Mutating a nanobody against a DUF721 domain-containing protein

The target was a DUF721 domain-containing protein from Inhella, or possibly one domain of it: MSGPRYLHRPLRPTVPAAVPVSQALQAHAGLVHLTQMAQAAQARLTTVKKGLPVSMHGSLVAGAVDEEGWTLLVTSAAAAAKLRQFQPQLQALLQARFGPGLLRIKRTV

The starting binder was this 115-residue nanobody: QVQLQESGGGLVQPGGSLRLSCAASGSISDLYLVGWYRQPPGKQREWVATIFRDGDKIYADSVKGRFAISRDNAKNTVYLQMNDLKPEDTAVYYCNANTDDGQSWGQGTQVTVSS

A model of the two together, with the target as the first chain:
């Protein structure tokens, strides 16, 4: 959904500066979209965690969901190595539940 | 290390049924994912079905409504009930489980659907 244009500083107002209704609606729509994306990422993380030992759960962080798939962020080198061994199986599980997409496993810095 | 052994494969006519078994050397309640994969002749191995530790189940679209995965913790066995079998279900079927040390695979069991 395209949003309305974002304007530079407007002319001197004769009333207190207020956010135009279109900008408020655009900000709300953006927040709703961001929330939906976060929920989608968390749902995928929850699915992955169901298939992994609890000891690994603390090393996992939900990353971005996009048109190509979903990123699983990993804070431990040991967990990343284990997850890469499972990547095809976890990808198939995510695809079965959420539709087409790649599972990308990345280390956090 | 968990050892997995598949059984129950064989020759069956289209529309028939088979039940595959995957016996584990350790308790299956300690396994985080148990799944079935298959490799059709001349093709890459593909995912079929998975059962989670909590009993949740997911299936590939090609087998939904025809196959059912289940487990029996007392027998340390995971099952794949295959109904309404079609020639395209012909493959070597493999059991796979996730453990703390990685994944384990069985040796496979042949399923052939032919008249």
């Amino acid at each position: 959904m395209s949003g309305p244009r974002y304007l530079h500083r407007p002319l001197r107002p004769t009333v207190p500066a207020a956010v135009p209704v279109s900008q408020a609606l655009q900000a709300h729509a953006g927040l709703v979209h961001l929330t939906q994306m976060a929920q989608a990422a968390q749902a995928r993380l929850t699915t992955v965690k169901k298939g992994l030992p609890v000891s690994m759960h603390g090393s996992l962080v939900a990353g971005a969901v996009d048109e190509e798939g979903w990123t699983l962020l990993v804070t431990s080198a040991a967990a990343a190595a284990k997850l890469r061994q499972f990547q095809p199986q976890l990808q198939a599980l995510l695809q079965a539940r959420f539709g087409p997409g790649l599972l990308r496993i990345k280390r956090t810095v | 290390q968990v050892q997995l052994q598949e059984s129950g494969g064989g020759l069956v006519q289209p529309g028939g049924s088979l039940r595959l078994s995957c016996a584990a050397s350790g308790s299956i309640s300690d396994l985080y994912l148990v799944g079935w994969y298959r490799q059709p002749p001349g093709k890459q191995r593909e995912w079929v079905a998975t059962i989670f530790r909590d009993g949740d189940k997911i299936y590939a679209d090609s087998v939904k409504g025809r196959f059912a995965i289940s487990r029996d913790n007392a027998k340390n066995t995971v099952y794949l009930q295959m109904n309404d079998l079609k020639p395209e279900d012909t493959a070597v079927y493999y059991c796979n489980a996730n453990t703390d040390d990685g994944q384990s695979w069985g040796q496979g069991t042949q399923v052939t659907v032919s008249s």

The site combined helices, which presented Lys50, Gly51, Phe86, Gln89, Leu93 and Arg97, with a loop bearing Leu52 and Pro53. Every structure and binding outcome here was computed, and none was tested by experiment. We'll number each chain sequentially, without an antibody scheme, and call the best design at any moment the template. Mutations always belong to the nanobody.

The first mutant combined D56E in CDR2 with G102S in CDR3. Asp56 had formed salt bridges with target Lys50 and Arg97, while Gly102 had no lasting contact. Predicted affinity increased greatly, and this mutant became the template. Glu56 only grazed target Leu93 and Ala96, Ser102 stayed clear, and the nanobody's Gln103 eased off target Phe86. These contacts did not explain the gain.

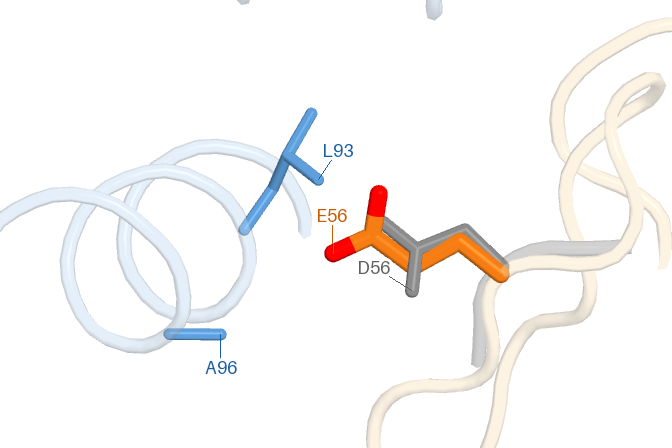
D56E near target Leu93 and Ala96, with the old binder laid onto the new pose, the old side chain gray, the new one orange and the target blue. Only one of the repeated predictions is pictured each time, with dashes for its possible hydrogen bonds; the text follows the consensus of the predictions, so the two can differ.

Next came Y32P in CDR1 and T99D in CDR3. Tyr32 had rested on target Leu52 and Pro53, and Thr99 had brushed that proline. Per the model, binding moved downward from the template's. Pro32 added target Gly51, Asp99 made a backbone hydrogen bond to target Lys82, and the nanobody's Asn98 bonded to the Gly51 backbone. Added contacts evidently did not guarantee a better design.

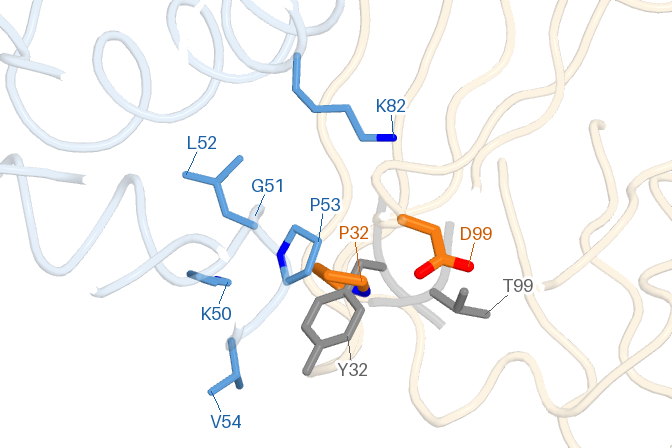
Y32P and T99D with target Gly51, Leu52, Pro53 and Lys82.

Y32F removed the hydroxyl from that same tyrosine, while Q103S shortened a CDR3 glutamine that had skimmed target Gln85 and Phe86. Together they made the predicted interaction weaker. Phe32 kept the loop contacts, Ser103 grazed target Gln89, and the nanobody's Asp100 settled against target Pro53. Either the hydroxyl or the glutamine's reach may have mattered.

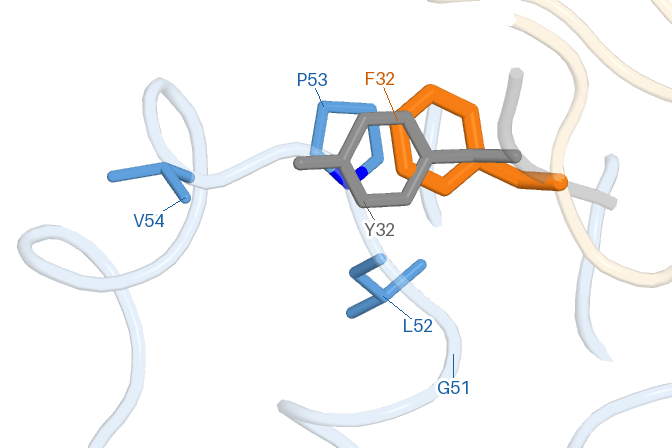
Y32F beside target Leu52 and Pro53.

Y32P then replaced the loop-facing tyrosine again, alongside K57I at a CDR2 position with no persistent contact. We'd expect this mutant to bind more weakly than the template. Pro32 again reached target Gly51, the hydrogen bonds to target Gly51 and Lys82 reappeared, and Ile57 stayed unengaged. The contacts offered no clear cause.

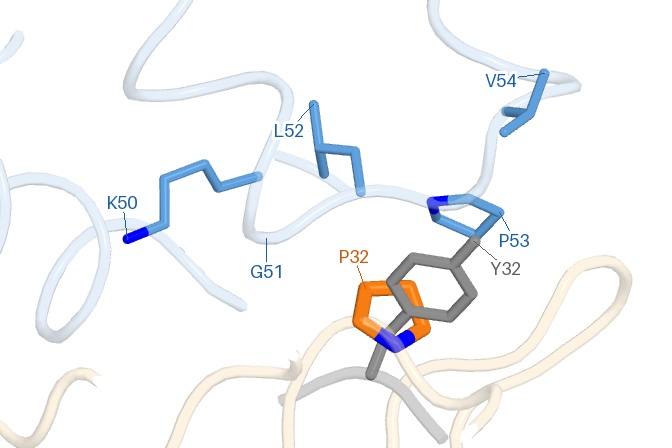
Y32P beside target Gly51, Leu52 and Pro53.

Another mutant carried T50V and I58L in CDR2, plus T99S. Ile58 had lain against target Gln89, Ala92 and Leu93, while Thr50 had grazed target Gln89 and Thr99 target Pro53. The bottom line was much poorer predicted binding. The nanobody shifted, putting Val50 on target Leu93, Leu58 on target Leu93 and Arg97, and Ser99 near target Phe86. Even conservative changes of shape may have disturbed the fit along the helix.

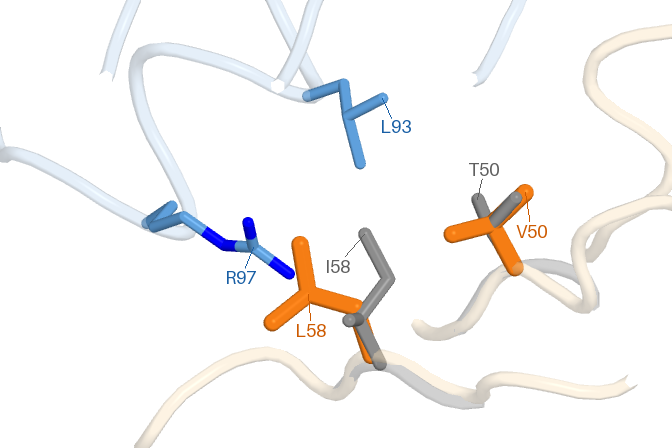
I58L and T50V with target Leu93 and Arg97, the old binder laid onto the new pose.

F52Y and E56D both lay in CDR2, where Phe52 had covered target Gly51 and Leu93, and Glu56 had brushed target Leu93 and Ala96. Computed affinity decreased sharply. Tyr52 added target Lys50 and Asp56 formed a salt bridge with it, but the nanobody's Leu33 left target Phe86. Perhaps that lost hydrophobic contact, or the cost of accommodating a hydroxyl, outweighed the charge pair.

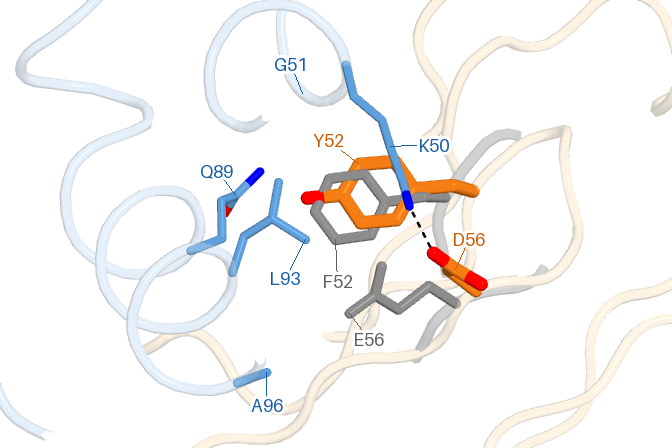
F52Y and E56D with target Lys50, Gly51 and Leu93.

L33F enlarged the CDR1 leucine lying on target Phe86, and I58L changed the isoleucine on target Gln89, Ala92 and Leu93. Modelled binding moved far below the template's. Phe33 met target Gly51 and Phe86, while Leu58 lost target Gln89. Extra bulk or altered branching could have been responsible.

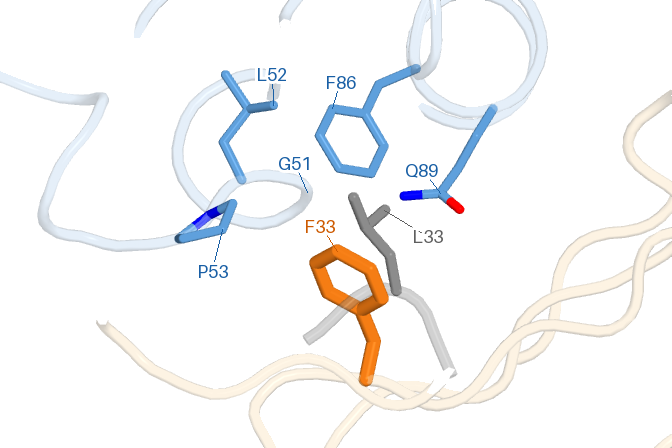
L33F with target Gly51, Phe86 and Gln89.

Y32G, T99D and D100V came together. Tyr32 and Thr99 had faced the target loop, and Asp100 in CDR3 had lightly touched target Pro53, Val54, Ser55 and Lys82. The mutations made the predicted interaction far weaker, and the nanobody could not be placed reliably. Trading a ring for flexible glycine plausibly removed support for the loop, though the other changes may have contributed.

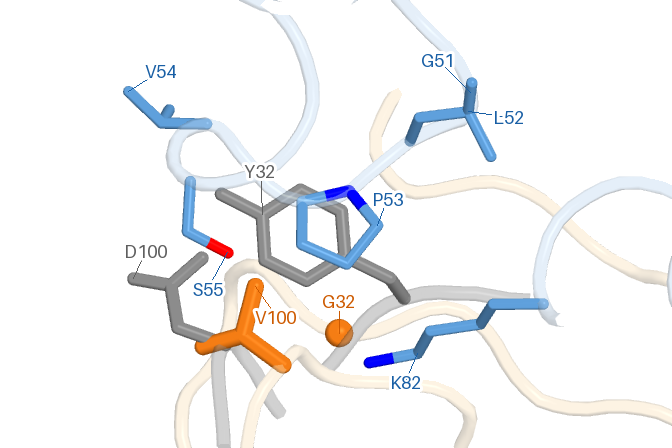
D100V and Y32G near target Pro53, Val54 and Lys82, the mutant laid onto the template's pose.

I58G removed the side chain resting on target Gln89, Ala92 and Leu93, and T99V altered the threonine beside target Pro53. We'd expect binding far weaker than the template's. Gly58 merely grazed target Ala92, and Val99 held no contact. The nanobody's Asp101 gained a salt bridge to target Lys82, and its Gln103 a hydrogen bond to target Gln85, but these probably could not replace the lost hydrophobic packing.

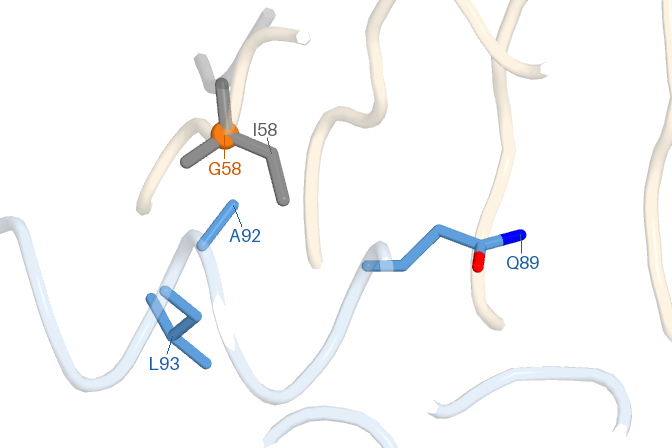
I58G opposite target Gln89, Ala92 and Leu93.

Y32I and D100S changed the tyrosine on target Leu52 and Pro53 and the aspartate skimming that loop. The prediction came down to much poorer binding. Ile32 retained only Pro53, and the nanobody's Leu33 lost target Phe86. Backbone hydrogen bonds linked Ser100 to target Val54 and Ser55, yet apparently did not compensate for the thinner packing.

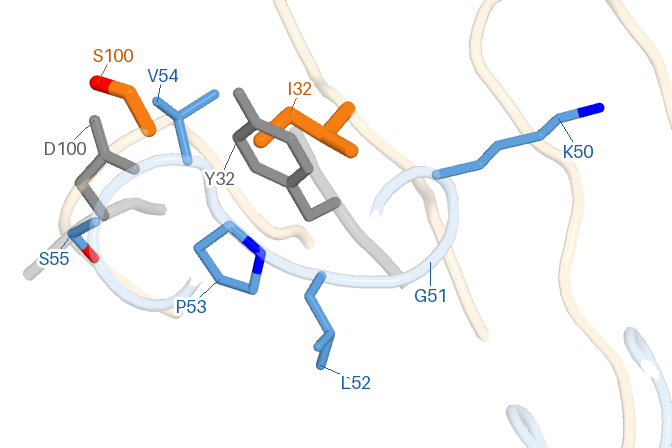
D100S and Y32I with target Leu52, Pro53, Val54 and Ser55.

F52L and T99G trimmed the phenylalanine over target Gly51 and Leu93 and the threonine beside target Pro53. Predicted affinity increased, and this mutant became the template, with Glu56 and Ser102 retained. The nanobody's Leu52 kept only target Leu93, while Gly99 still grazed the proline. Glycine may have let CDR3 settle more comfortably, but neither mutation was tried alone.

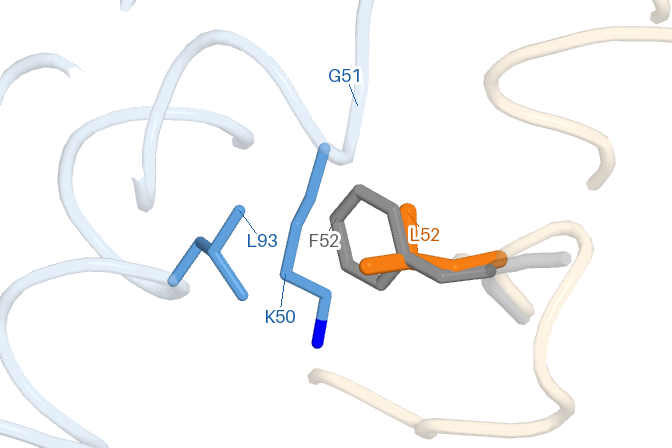
F52L with target Lys50, Gly51 and Leu93.

On that template came Y32P, L52F and E56D. Tyr32 had lain on the target loop, the nanobody's Leu52 on target Leu93, and Glu56 had by now formed salt bridges with target Lys50 and Arg97. Per the model, binding moved upward, and all three mutations were carried forward. In a shifted pose, Pro32 spanned target Gly51 through Pro53, Phe52 lay on target Lys50 and Gly51, and Asp56 kept the bridges. The nanobody's framework Trp47 gained target Leu93 and Ala96. Y32P and E56D had each appeared in losing mutants, so their value probably depended on their company, perhaps including Gly99.

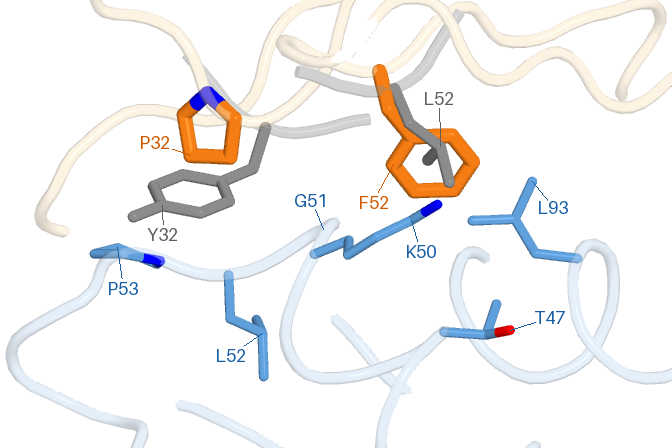
Y32P and L52F with target Lys50, Gly51, Pro53 and Leu93, the old binder laid onto the new pose.

K57Y and D100M followed. Lys57 had now made a backbone hydrogen bond to target Arg97, and Asp100 had brushed target Pro53 and Lys82. The pair made the modelled interaction much weaker. Tyr57 lost contact, Met100 bonded backbone to backbone with target Gln85, and the nanobody moved, drawing its Trp47 off target Leu93 and Ala96. That reseating was a plausible cause.

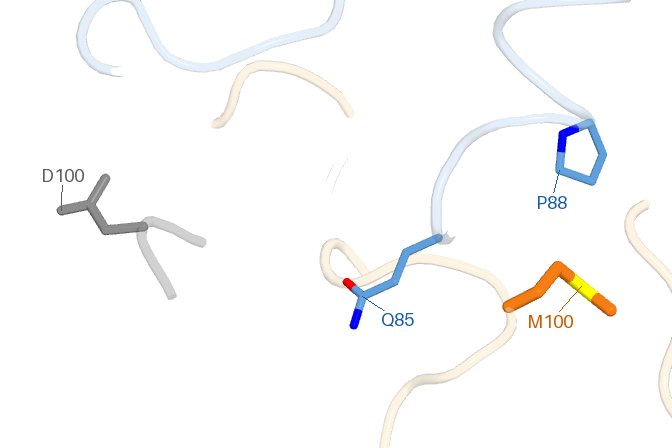
D100M near target Gln85 and Pro88, the old binder laid onto the new pose.

D56G and D101E each changed a salt-bridging residue: Asp56 had paired with target Lys50 and Arg97, and Asp101 in CDR3 with target Lys82. Expected binding fell far short of the template's, and no dependable pose emerged. Losing the charge at position 56 was a likely contributor, although the longer acid at 101 may also have fitted poorly.

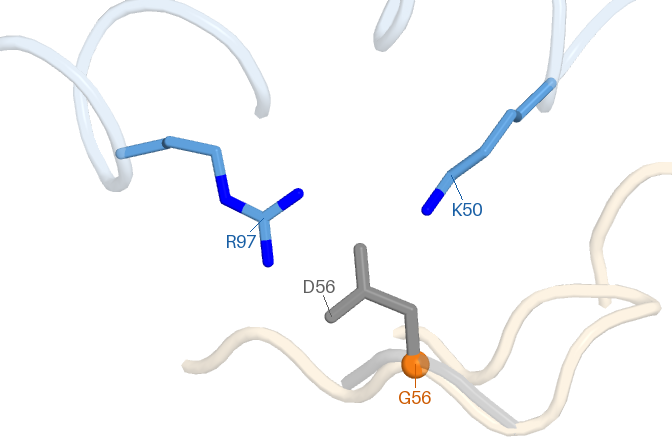
D56G with target Lys50 and Arg97, the mutant laid onto the template's pose.

L33M and G99S replaced a leucine now lying on target Gly51 and Gln89 and a glycine skimming target Pro53 and Phe86. The upshot was poorer predicted binding. Met33 exchanged target Gln89 for Leu93, while Ser99 kept the same light contacts. Methionine's flexibility, or reduced backbone freedom at position 99, might have carried a cost.

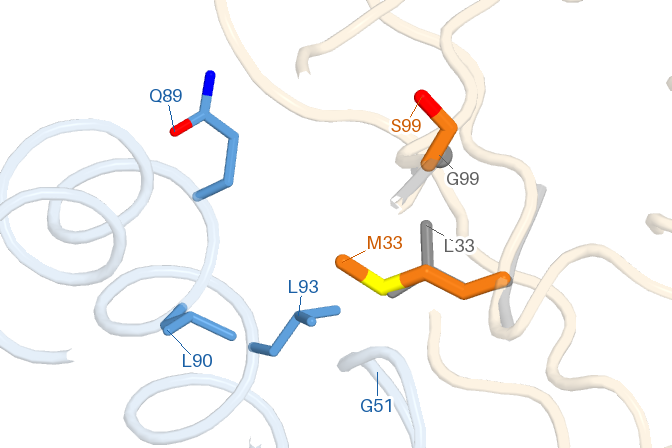
L33M and G99S with target Gly51, Gln89 and Leu93.

F52W and D56W put tryptophans where Phe52 had covered target Lys50 and Gly51, and Asp56 had bridged target Lys50 and Arg97. Predicted affinity decreased steeply, with the placement too uncertain to read contacts. Crowding and the loss of an acid beside basic residues were both reasonable suspects.

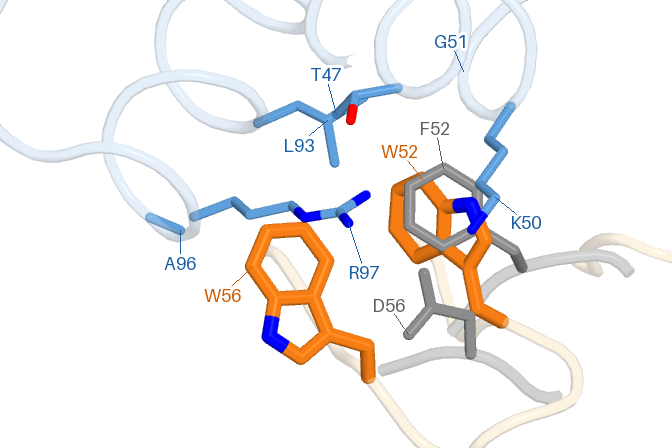
F52W and D56W with target Lys50, Gly51 and Arg97.

F52W appeared again, with I58V and Y59H in CDR2. Phe52 had rested on target Lys50 and Gly51, Ile58 on target Leu93, Ala96 and Arg97, and Tyr59 had grazed that alanine. Computed binding moved downward. The pose changed: Trp52 met target Lys50, Gln89 and Leu93, Val58 met target Ala92 and Leu93, and His59 was disengaged. The nanobody's Pro32 lost target Leu52 and its Trp47 lost target Leu93, suggesting that reshaping CDR2 disturbed packing elsewhere.

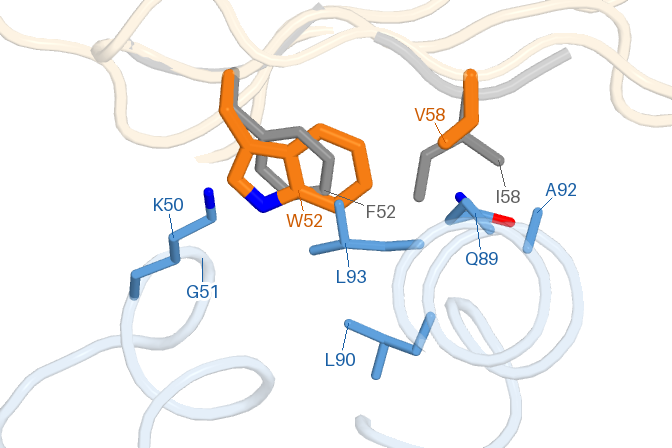
F52W and I58V with target Lys50, Gln89, Ala92 and Leu93, the old binder laid onto the new pose.

L33Y and D54M changed the leucine on target Gly51 and Gln89 and a CDR2 aspartate salt-bridged to target Lys50. They made the predicted interaction far weaker than the template's, and no trustworthy pose was found. A bulky ring and a missing negative charge could each have contributed.

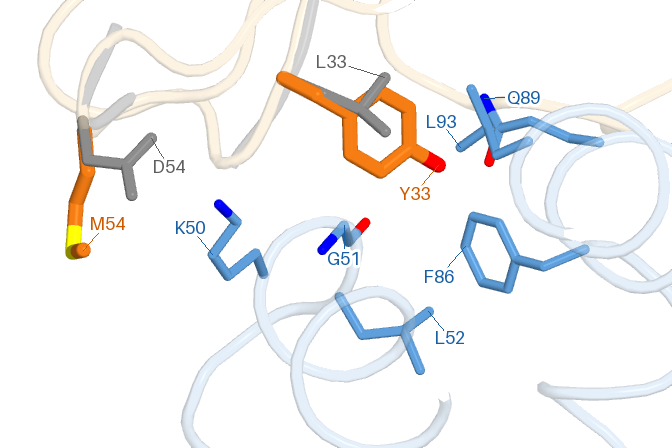
L33Y and D54M near target Lys50, Gly51 and Gln89, the mutant laid onto the template's pose.

The best design overall was the template produced by Y32P, L52F and E56D: QVQLQESGGGLVQPGGSLRLSCAASGSISDLPLVGWYRQPPGKQREWVATIFRDGDKIYADSVKGRFAISRDNAKNTVYLQMNDLKPEDTAVYYCNANGDDSQSWGQGTQVTVSS

Because positions 52 and 56 had returned to their original residues, it differed from the start only by Y32P, T99G and G102S. Its predicted binding was far better, and its interface was modelled with confidence.

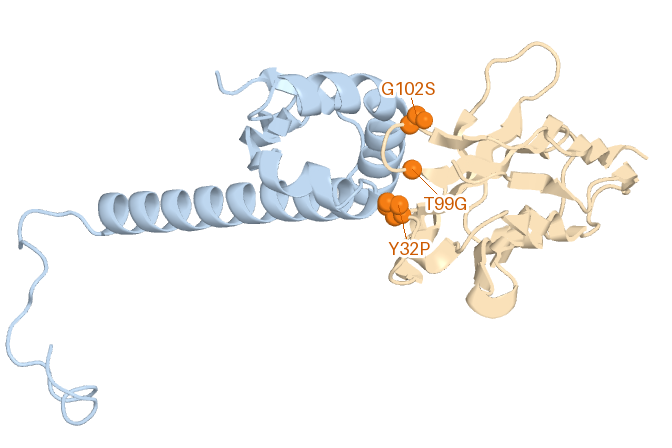
The final complex, with the target pale blue, the nanobody pale orange and side chains that differ from the start as orange spheres.

So what did this target want? The predictions favored a hydrophobic center, with the nanobody's Trp47, Thr50 and Ile58 around target Leu93, and its Pro32, Leu33 and Phe52 around target Gly51. They favored acids facing the basic residues: Asp54 and Asp56 at target Lys50, Asp56 also at target Arg97, and Asp101 at target Lys82. The nanobody's amides, Asn96, Asn98 and Gln103, supplied hydrogen bonds to target Gln89 and the target backbone. Proline at nanobody position 32 was favored only in a design that also had glycine at 99.

The predictions disfavored mutants that replaced the nanobody's Leu33 or Ile58, put tyrosine or tryptophan at its position 52, or removed the charge at 54 or 56. Those mutations always came with others, so the individual lessons remain inferences. Taken together, they favored keeping snug packing and matched charges over collecting extra hydrogen bonds.